User: The target is hydroxyproline O-galactosyltransferase GALT6 from Arabidopsis thaliana.

Target sequence: NIMELPCGLTLGSHITVVGKPRAAHSEKDPKISMLKEGDEAVKVSQFKLELQGLKAVEGEEPPRILHLNPRLKGDWSGKPVIEQNTCYRMQWGSAQRCEGWRSRDDEETVDGQVKCEKWARDDSITSKEEESSKAASWWLSRLIGRSKKVTVEWPFPFTVDKLFVLTLSAGLEGYHVSVDGKHVTSFPYRTGFTLEDATGLTINGDIDVHSVFAG

Starting nanobody: QLQLQESGPGLVKPSETLSLTCTVSGGSISSGGYYWGWIRQPPGKGLEWIGHIDYSGSTYYNPSLENRVTISVDTSKNQFSLKLSSVTAADTAVYYCARGRYQSWNEVLFDYRGQGTLVTVSS

Predicted structure:
Amino acid sequence: NIMELPCGLTLGSHITVVGKPRAAHSEKDPKISMLKEGDEAVKVSQFKLELQGLKAVEGEEPPRILHLNPRLKGDWSGKPVIEQNTCYRMQWGSAQRCEGWRSRDDEETVDGQVKCEKWARDDSITSKEEESSKAASWWLSRLIGRSKKVTVEWPFPFTVDKLFVLTLSAGLEGYHVSVDGKHVTSFPYRTGFTLEDATGLTINGDIDVHSVFAG
Amino acid sequence: QLQLQESGPGLVKPSETLSLTCTVSGGSISSGGYYWGWIRQPPGKGLEWIGHIDYSGSTYYNPSLENRVTISVDTSKNQFSLKLSSVTAADTAVYYCARGRYQSWNEVLFDYRGQGTLVTVSS
Repeated sequence: NIMELPCGLTLGSHITVVGKPRAAHSEKDPKISMLKEGDEAVKVSQFKLELQGLKAVEGEEPPRILHLNPRLKGDWSGKPVIEQNTCYRMQWGSAQRCEGWRSRDDEETVDGQVKCEKWARDDSITSKEEESSKAASWWLSRLIGRSKKVTVEWPFPFTVDKLFVLTLSAGLEGYHVSVDGKHVTSFPYRTGFTLEDATGLTINGDIDVHSVFAG
Repeated sequence: QLQLQESGPGLVKPSETLSLTCTVSGGSISSGGYYWGWIRQPPGKGLEWIGHIDYSGSTYYNPSLENRVTISVDTSKNQFSLKLSSVTAADTAVYYCARGRYQSWNEVLFDYRGQGTLVTVSS
């Protein structure tokens, strides 16, 4: 573990990680993407931050109470994503994927914060804005013949070679992740784990870790 | 909804071959991006990865077992199987079939698992 948490976490605890993502590298067996016929390799940049506990049976790996996996490059979707999960006894739970666009299920909240920060997709933001202001917006769009398609830059919170400050905090209903002071994702607590069960932190992958501290 | 069900004999004699089949329902075994594997838990011990077969047909086996293990797929029946040859009492365990997905790091981990079936190696 990069940090021991001998008494686990408590409500209101937070962990701060200062790190810098590394450039993508060529990967012949990327595991997070499938090579298509004719492809030799995929460029991959990803890292994982995991809260681990001590409840493993002798000879098993510790449970991964929170697996937080930013994928800057190489995900099967072709886009940067952040995937979160729990792993216990060699088995993943249901993955939560934050892809930067509005999903049909992303209205769920954890302690009043969305599971994945909502971002405009090119077409879906235009549609929602039309619903909230259609009286003025609708007739103007028809009058000037303006295209409804809007390109919105996706604000992925991690950039290769750029230092970030990630804060992981423990709320009433789940974990909350902020990067550079902005909310990114929240992960509800999963059955069978309490805050006191989170006794270690590990960080691995395409990342240079500069500091880690708890408050 | 994906379901995995182990089937096969619960009692196997020493030196014989342990043979199990996993029937997959609620999903296709030939879908890309998944691998299909076997894990076991001997009495009083932790879970042990036996091996898996990926979407390309490549097999990967636990080095401690690799000379005795064969995993294969029958796509027409939506099934995959385990054969473990030359068994001894040490191979007594609960055996689980499982599905994994290459979407979390370079680790052999599973997202669905069967209920498990006890196989006892005894005379």

Reply: All structures and binding effects here are computed predictions, not experimental measurements.

User: Does Y102T with Q103Y strengthen the binder's hold?

Reply: No, predicted binding weakens. In CDR3, Tyr102 rests against target Lys31, which the smaller Thr102 only grazes. Tyr103 lies against target Arg71 and Trp76 but lacks Gln103's backbone hydrogen bonds to Lys31 and Arg71. Binder Asn106 also loses that lysine.

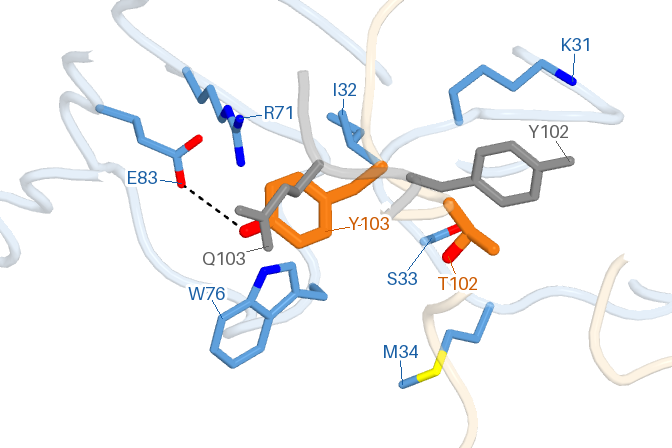
Y102T and Q103Y, old side chains gray and new orange, with target residues including Lys31, Arg71 and Trp76 in blue. Each close-up shows one of several predicted models, with close polar atoms joined by dashes; the text goes by what most predictions agree on, which may be fewer bonds.

User: Is Y55W with Q103R beneficial, detrimental or neutral?

Reply: Strongly detrimental, as modelled. Tyr55 and Gln103 contact target Met34, Lys31 and Arg71, but the variant cannot be placed reliably, so no new contacts explain the drop.

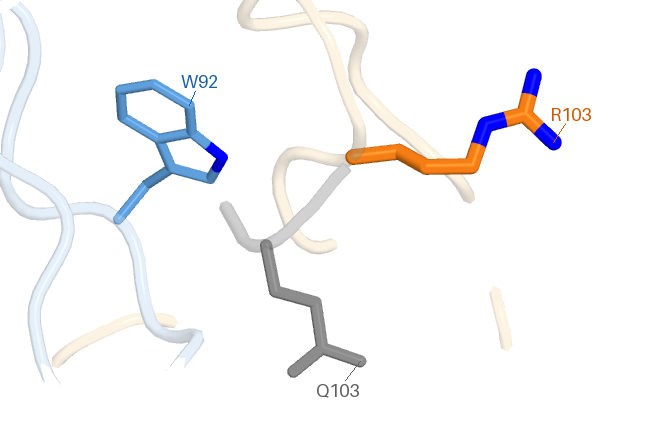
Q103R with target Trp92.

User: Is S58D with Q103D likely to reinforce the interaction?

Reply: Yes, reinforcement is predicted, and this design becomes the baseline. Binder position 58 has no lasting contact either way, while Asp103 gives up Gln103's hydrogen bonds and merely brushes target Lys31. Its negative charge may suit the surroundings of target Lys31 and Arg71, though neither edit is isolated.

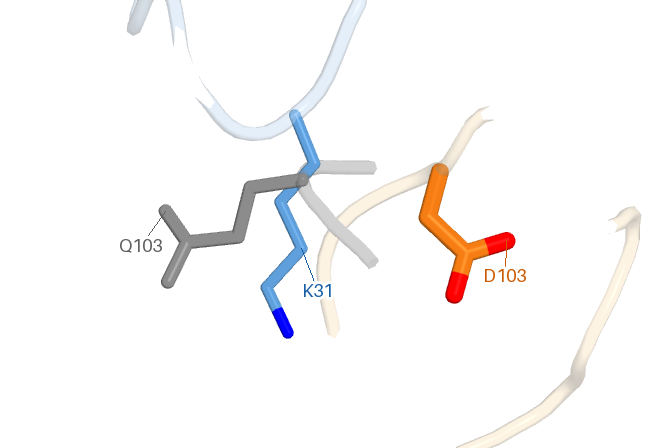
Q103D with target Lys31.

User: Is the D111L variant a stronger binder?

Reply: No, it is predicted to be far weaker. In CDR3, Asp111 skims target Gln91, whereas Leu111 packs against target Trp92. Binder Tyr55 and Tyr102 also gain contacts, so the contacts don't explain the loss.

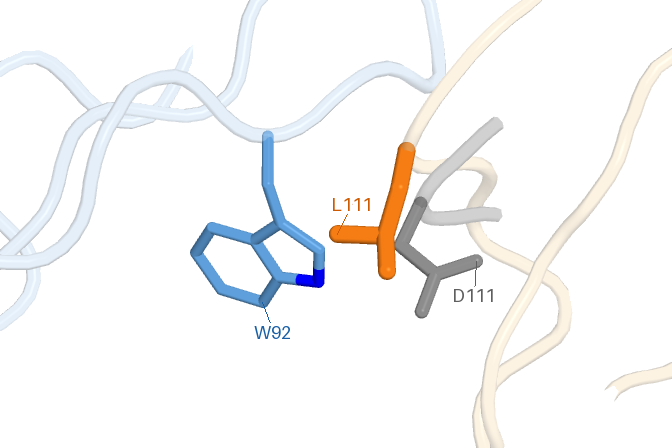
D111L with target Trp92.

User: Do D58S, D103Y and S104D strengthen binding?

Reply: No, modelled binding slips slightly. Binder position 58 stays unengaged and Tyr103 gains packing against target Trp92, but Asp104 loses Ser104's hydrogen bond to target Gln46, which may offset that gain.

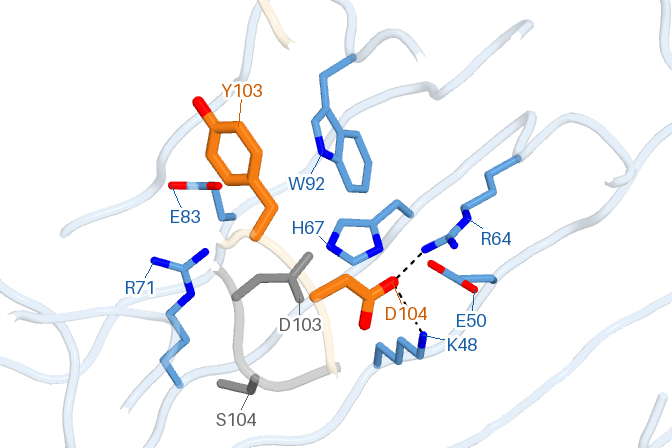
D103Y and S104D with target residues including Arg71 and Trp92.

User: Which label fits G33Y, Y34S and D58S: beneficial, detrimental or neutral?

Reply: Neutral, by prediction. None of these positions holds a steady contact beforehand. Afterwards, CDR1's Tyr33 meets target Met34 and Leu35 and hydrogen-bonds to the Lys36 backbone, without net benefit.

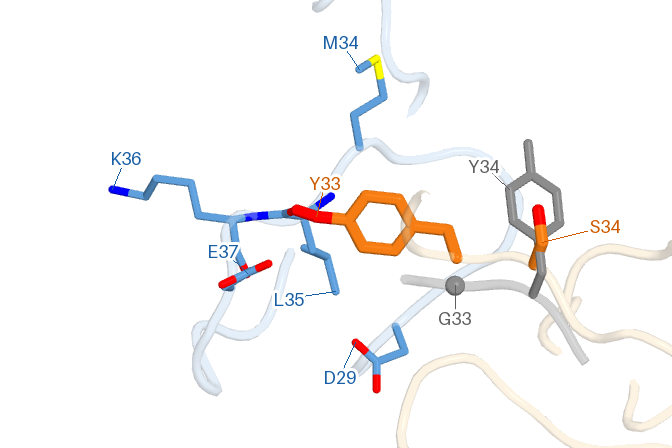
G33Y and Y34S with target Met34, Leu35 and Lys36.

User: Is D58S with Y102I likely to reinforce the interaction?

Reply: Yes, a slight gain is expected, and both edits enter the baseline. Ile102 sits against target Lys31, which Tyr102 only brushes, while Ser58 remains unengaged. Closer packing may help, but the edits share the credit.

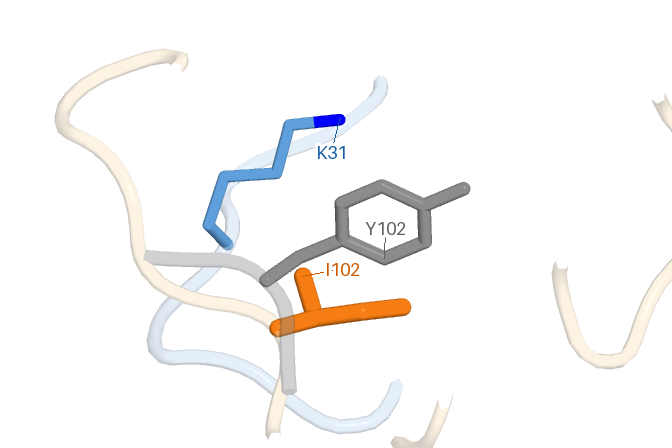
Y102I with target Lys31.

User: Is the variant with I102Y and W105F stronger?

Reply: No, it is predicted to bind about as well. Tyr102 keeps the contact with target Lys31. Like Trp105, Phe105 lies against the target strand at Gln46, Phe47 and Lys48, though it loses Gly205. A smaller aromatic ring seems adequate.

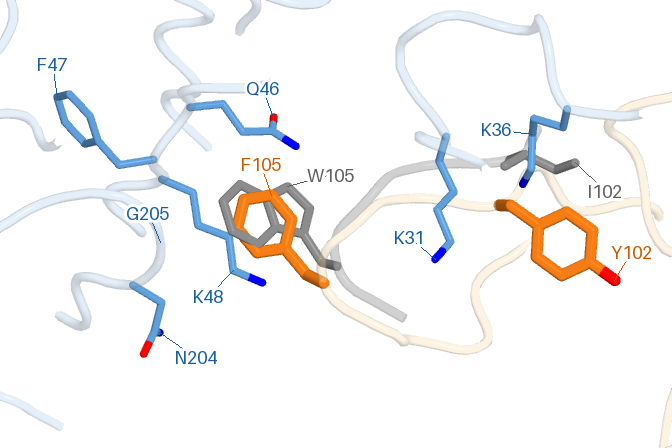
I102Y and W105F with target Lys31, Gln46, Phe47 and Lys48.

User: Does I102T tighten the hold?

Reply: No, computed binding stays roughly level. Threonine meets target Lys31 as isoleucine does, perhaps because both branch close to the backbone.

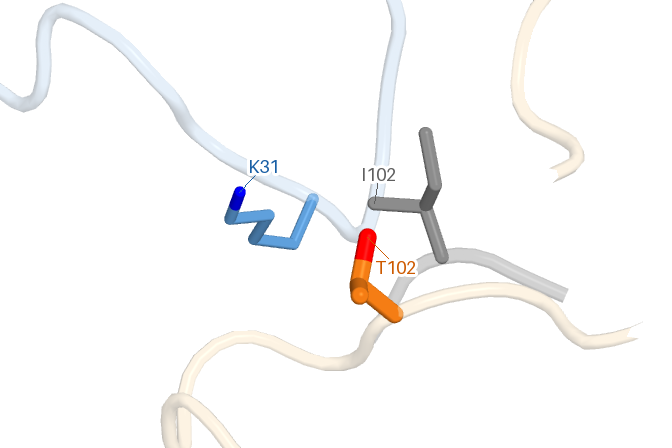
I102T with target Lys31.

User: How would you label I102Y with V108K?

Reply: Probably detrimental, though the prediction is uncertain. Tyr102 retains target Lys31, and Lys108, like valine, hardly reaches target Met90. Binder Trp49 gains a contact, but Gln41, Trp105 and Phe110 lose theirs with target Arg89, Gly205 and Met90 respectively, suggesting a looser fit.

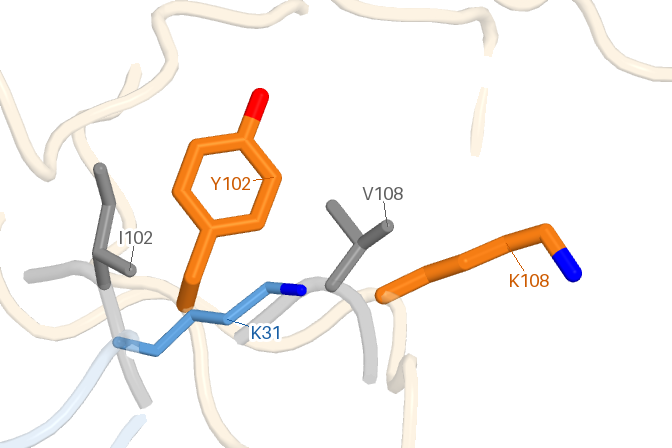
I102Y and V108K with target Lys31.

User: Is I102Y with V108Y likely to reinforce binding?

Reply: No, it is predicted to undermine it. Tyr102 eases away from target Lys31, and Tyr108 still only grazes target Met90. The added bulk apparently buys little packing, though either edit could be responsible.

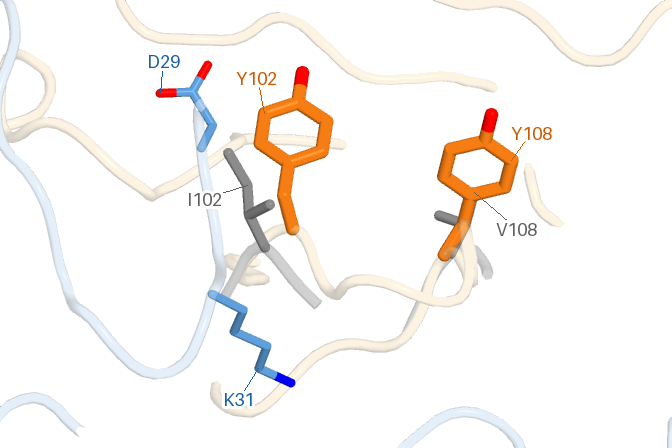
I102Y and V108Y with target Asp29 and Lys31.

User: Is the I102F variant a stronger binder?

Reply: No, it is modelled as weaker. Both side chains lean on target Lys31, leaving the difference unexplained.

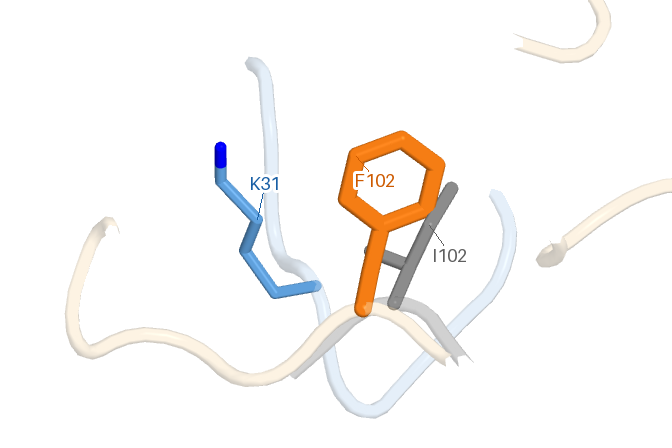
I102F with target Lys31.

User: Does I102Y with S104A strengthen the hold?

Reply: Yes, predicted binding strengthens, making this the baseline. Tyr102 reaches target Met34 as well as Lys31. Ala104 trades serine's contact with target Lys31 and hydrogen bond to Gln46 for packing against Ile32. Together they may make better use of this target loop's nonpolar side chains.

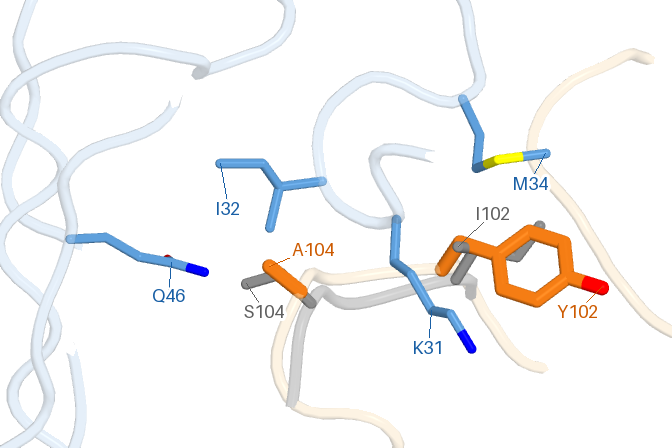
I102Y and S104A with target Lys31, Ile32, Met34 and Gln46.

User: Is R101Y with A104S beneficial, detrimental or neutral?

Reply: Highly detrimental in the prediction. Unlike the unengaged Arg101, Tyr101 hydrogen-bonds to target Lys31, while Ser104 leaves target Ile32 for a backbone hydrogen bond to Arg64. The binder shifts, and its Ile39 and Phe110 lose their packing against target Met90, plausibly outweighing the new bonds.

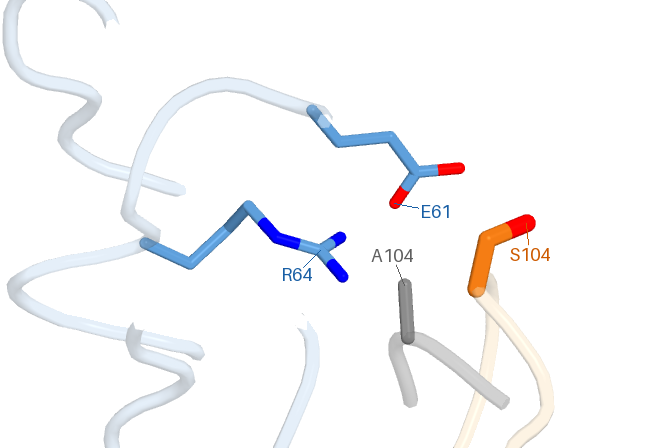
A104S with target Glu61 and Arg64.

User: Are G32R, G33S, A104L, N106Q and Y112H likely to reinforce the interaction?

Reply: Yes, slightly, as computed, and all five join the baseline. Leu104 exchanges alanine's contact with target Ile32 for Leu35, Val44, Gln46 and Gly74, adding a backbone hydrogen bond to Gln46. Gln106 settles against target Asp29 and Ile32, where asparagine only skims Lys31. The other three make glancing contact at most. Longer reach from CDR3 may help, but no edit is isolated.

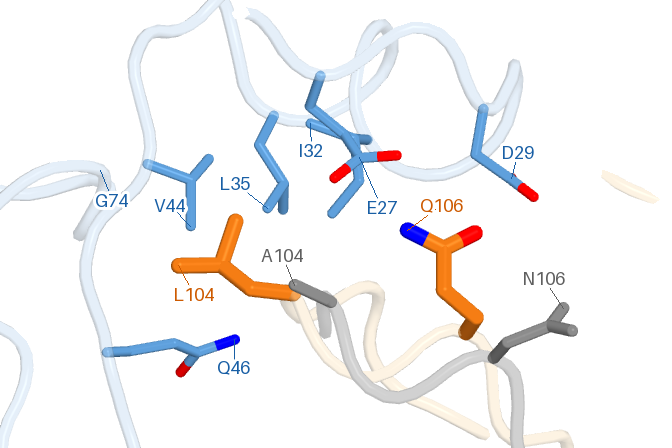
A104L and N106Q with target Asp29, Ile32, Leu35, Val44 and Gln46.

User: Is the S33H variant stronger?

Reply: No, it is expected to bind about as well. Neither side chain steadily engages the target, and the contacts gained and lost elsewhere may cancel.

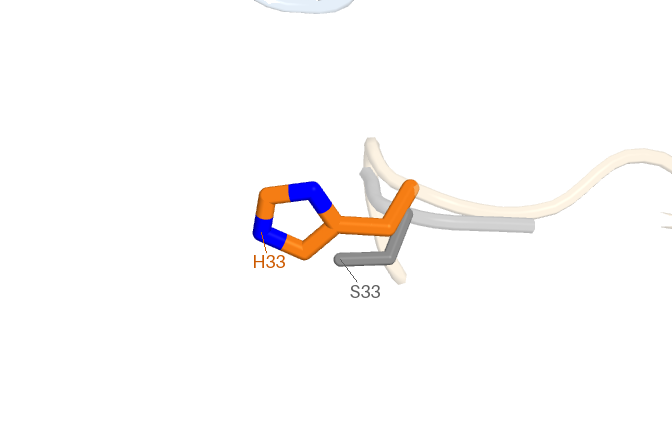
S33H, with no target residue close enough to draw.

User: Does Y102F strengthen binding?

Reply: No, predicted binding hardly moves. Without its hydroxyl, the ring keeps target Lys31 and swaps Met34 and Leu35 for Ile32. Binder Arg101 gains packing against target Trp76 but nears the similarly charged Arg71, so the changes may balance.

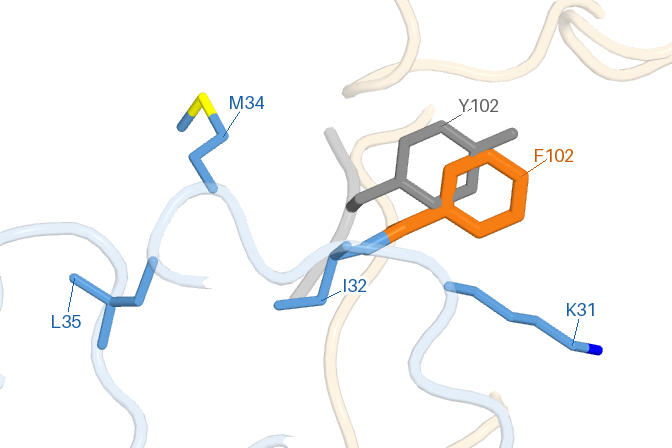
Y102F with target Lys31, Ile32, Met34 and Leu35.

User: Which label suits L104F?

Reply: Beneficial, by prediction, and it becomes the baseline. Phe104 keeps target Val44 and exchanges leucine's other contacts for Glu27 and Val42. The broad ring may cover the two valines better. Binder Tyr60 also gains a hydrogen bond to the backbone of target Pro30.

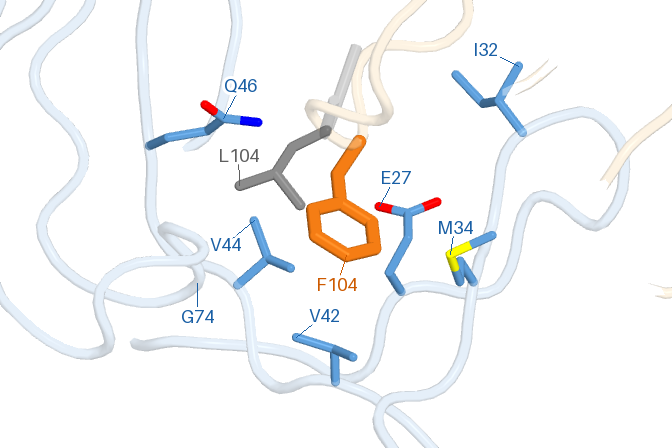
L104F with target Glu27, Val42 and Val44.

User: Is the variant with R32L and E107W a stronger binder?

Reply: No, it is predicted to be much weaker. Glu107's salt bridges to target Lys48 and Arg64 vanish, and the binder docks differently, with Trp107 against target Glu83, Trp92 and Ala95. Binder position 32 moves its light contact from around target Met34 to Gln91. Losing the charge pairing is a plausible cause, though the edits come together.

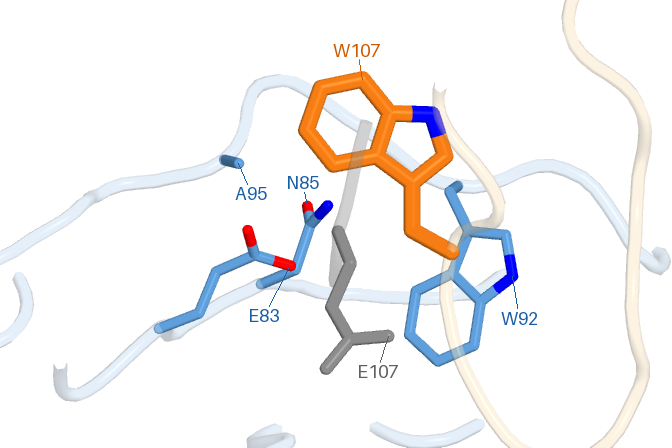
E107W with target Glu83, Trp92 and Ala95.

User: Which design comes out best overall?

Reply: The one carrying G32R, G33S, Q103D, S104F, N106Q and Y112H relative to the start. It is predicted to bind far better, with a confidently modelled interface.

Final sequence: QLQLQESGPGLVKPSETLSLTCTVSGGSISSRSYYWGWIRQPPGKGLEWIGHIDYSGSTYYNPSLENRVTISVDTSKNQFSLKLSSVTAADTAVYYCARGRYDFWQEVLFDHRGQGTLVTVSS

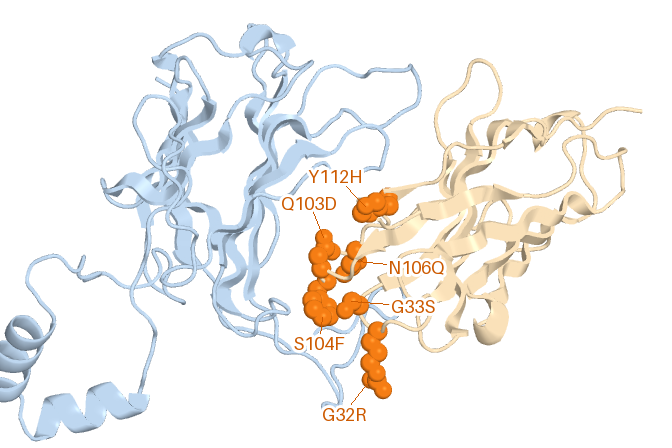
The final complex, target pale blue and binder pale orange, with side chains that differ from the start as orange spheres.

User: What does this target want from a binder?

Reply: The predictions favor an interface led by CDR3. They suggest a large hydrophobic side chain at 104, best as phenylalanine, against target Val42 and Val44; an aromatic at 105 against target Gln46, Phe47 and Lys48; and an acid at 107 between target Lys48 and Arg64. Aspartate at 103 and glutamine at 106 accompany gains, while the preference at 102 seems to depend on context.

Binder Leu109 and framework Ile39 supply nonpolar packing around target Met90, and Phe110 pairs its backbone with target Met90 and Trp92. Framework Gln41, Leu47 and Arg113 add hydrogen bonds. None of these six is tested by an edit.

The predictions disfavor leucine at 111 and, in combined edits, tryptophan at 107, tyrosine or arginine at 103, tyrosine at 101 or 108, and probably lysine at 108. Extra contacts alone do not ensure a predicted gain, especially when the binder shifts to make them.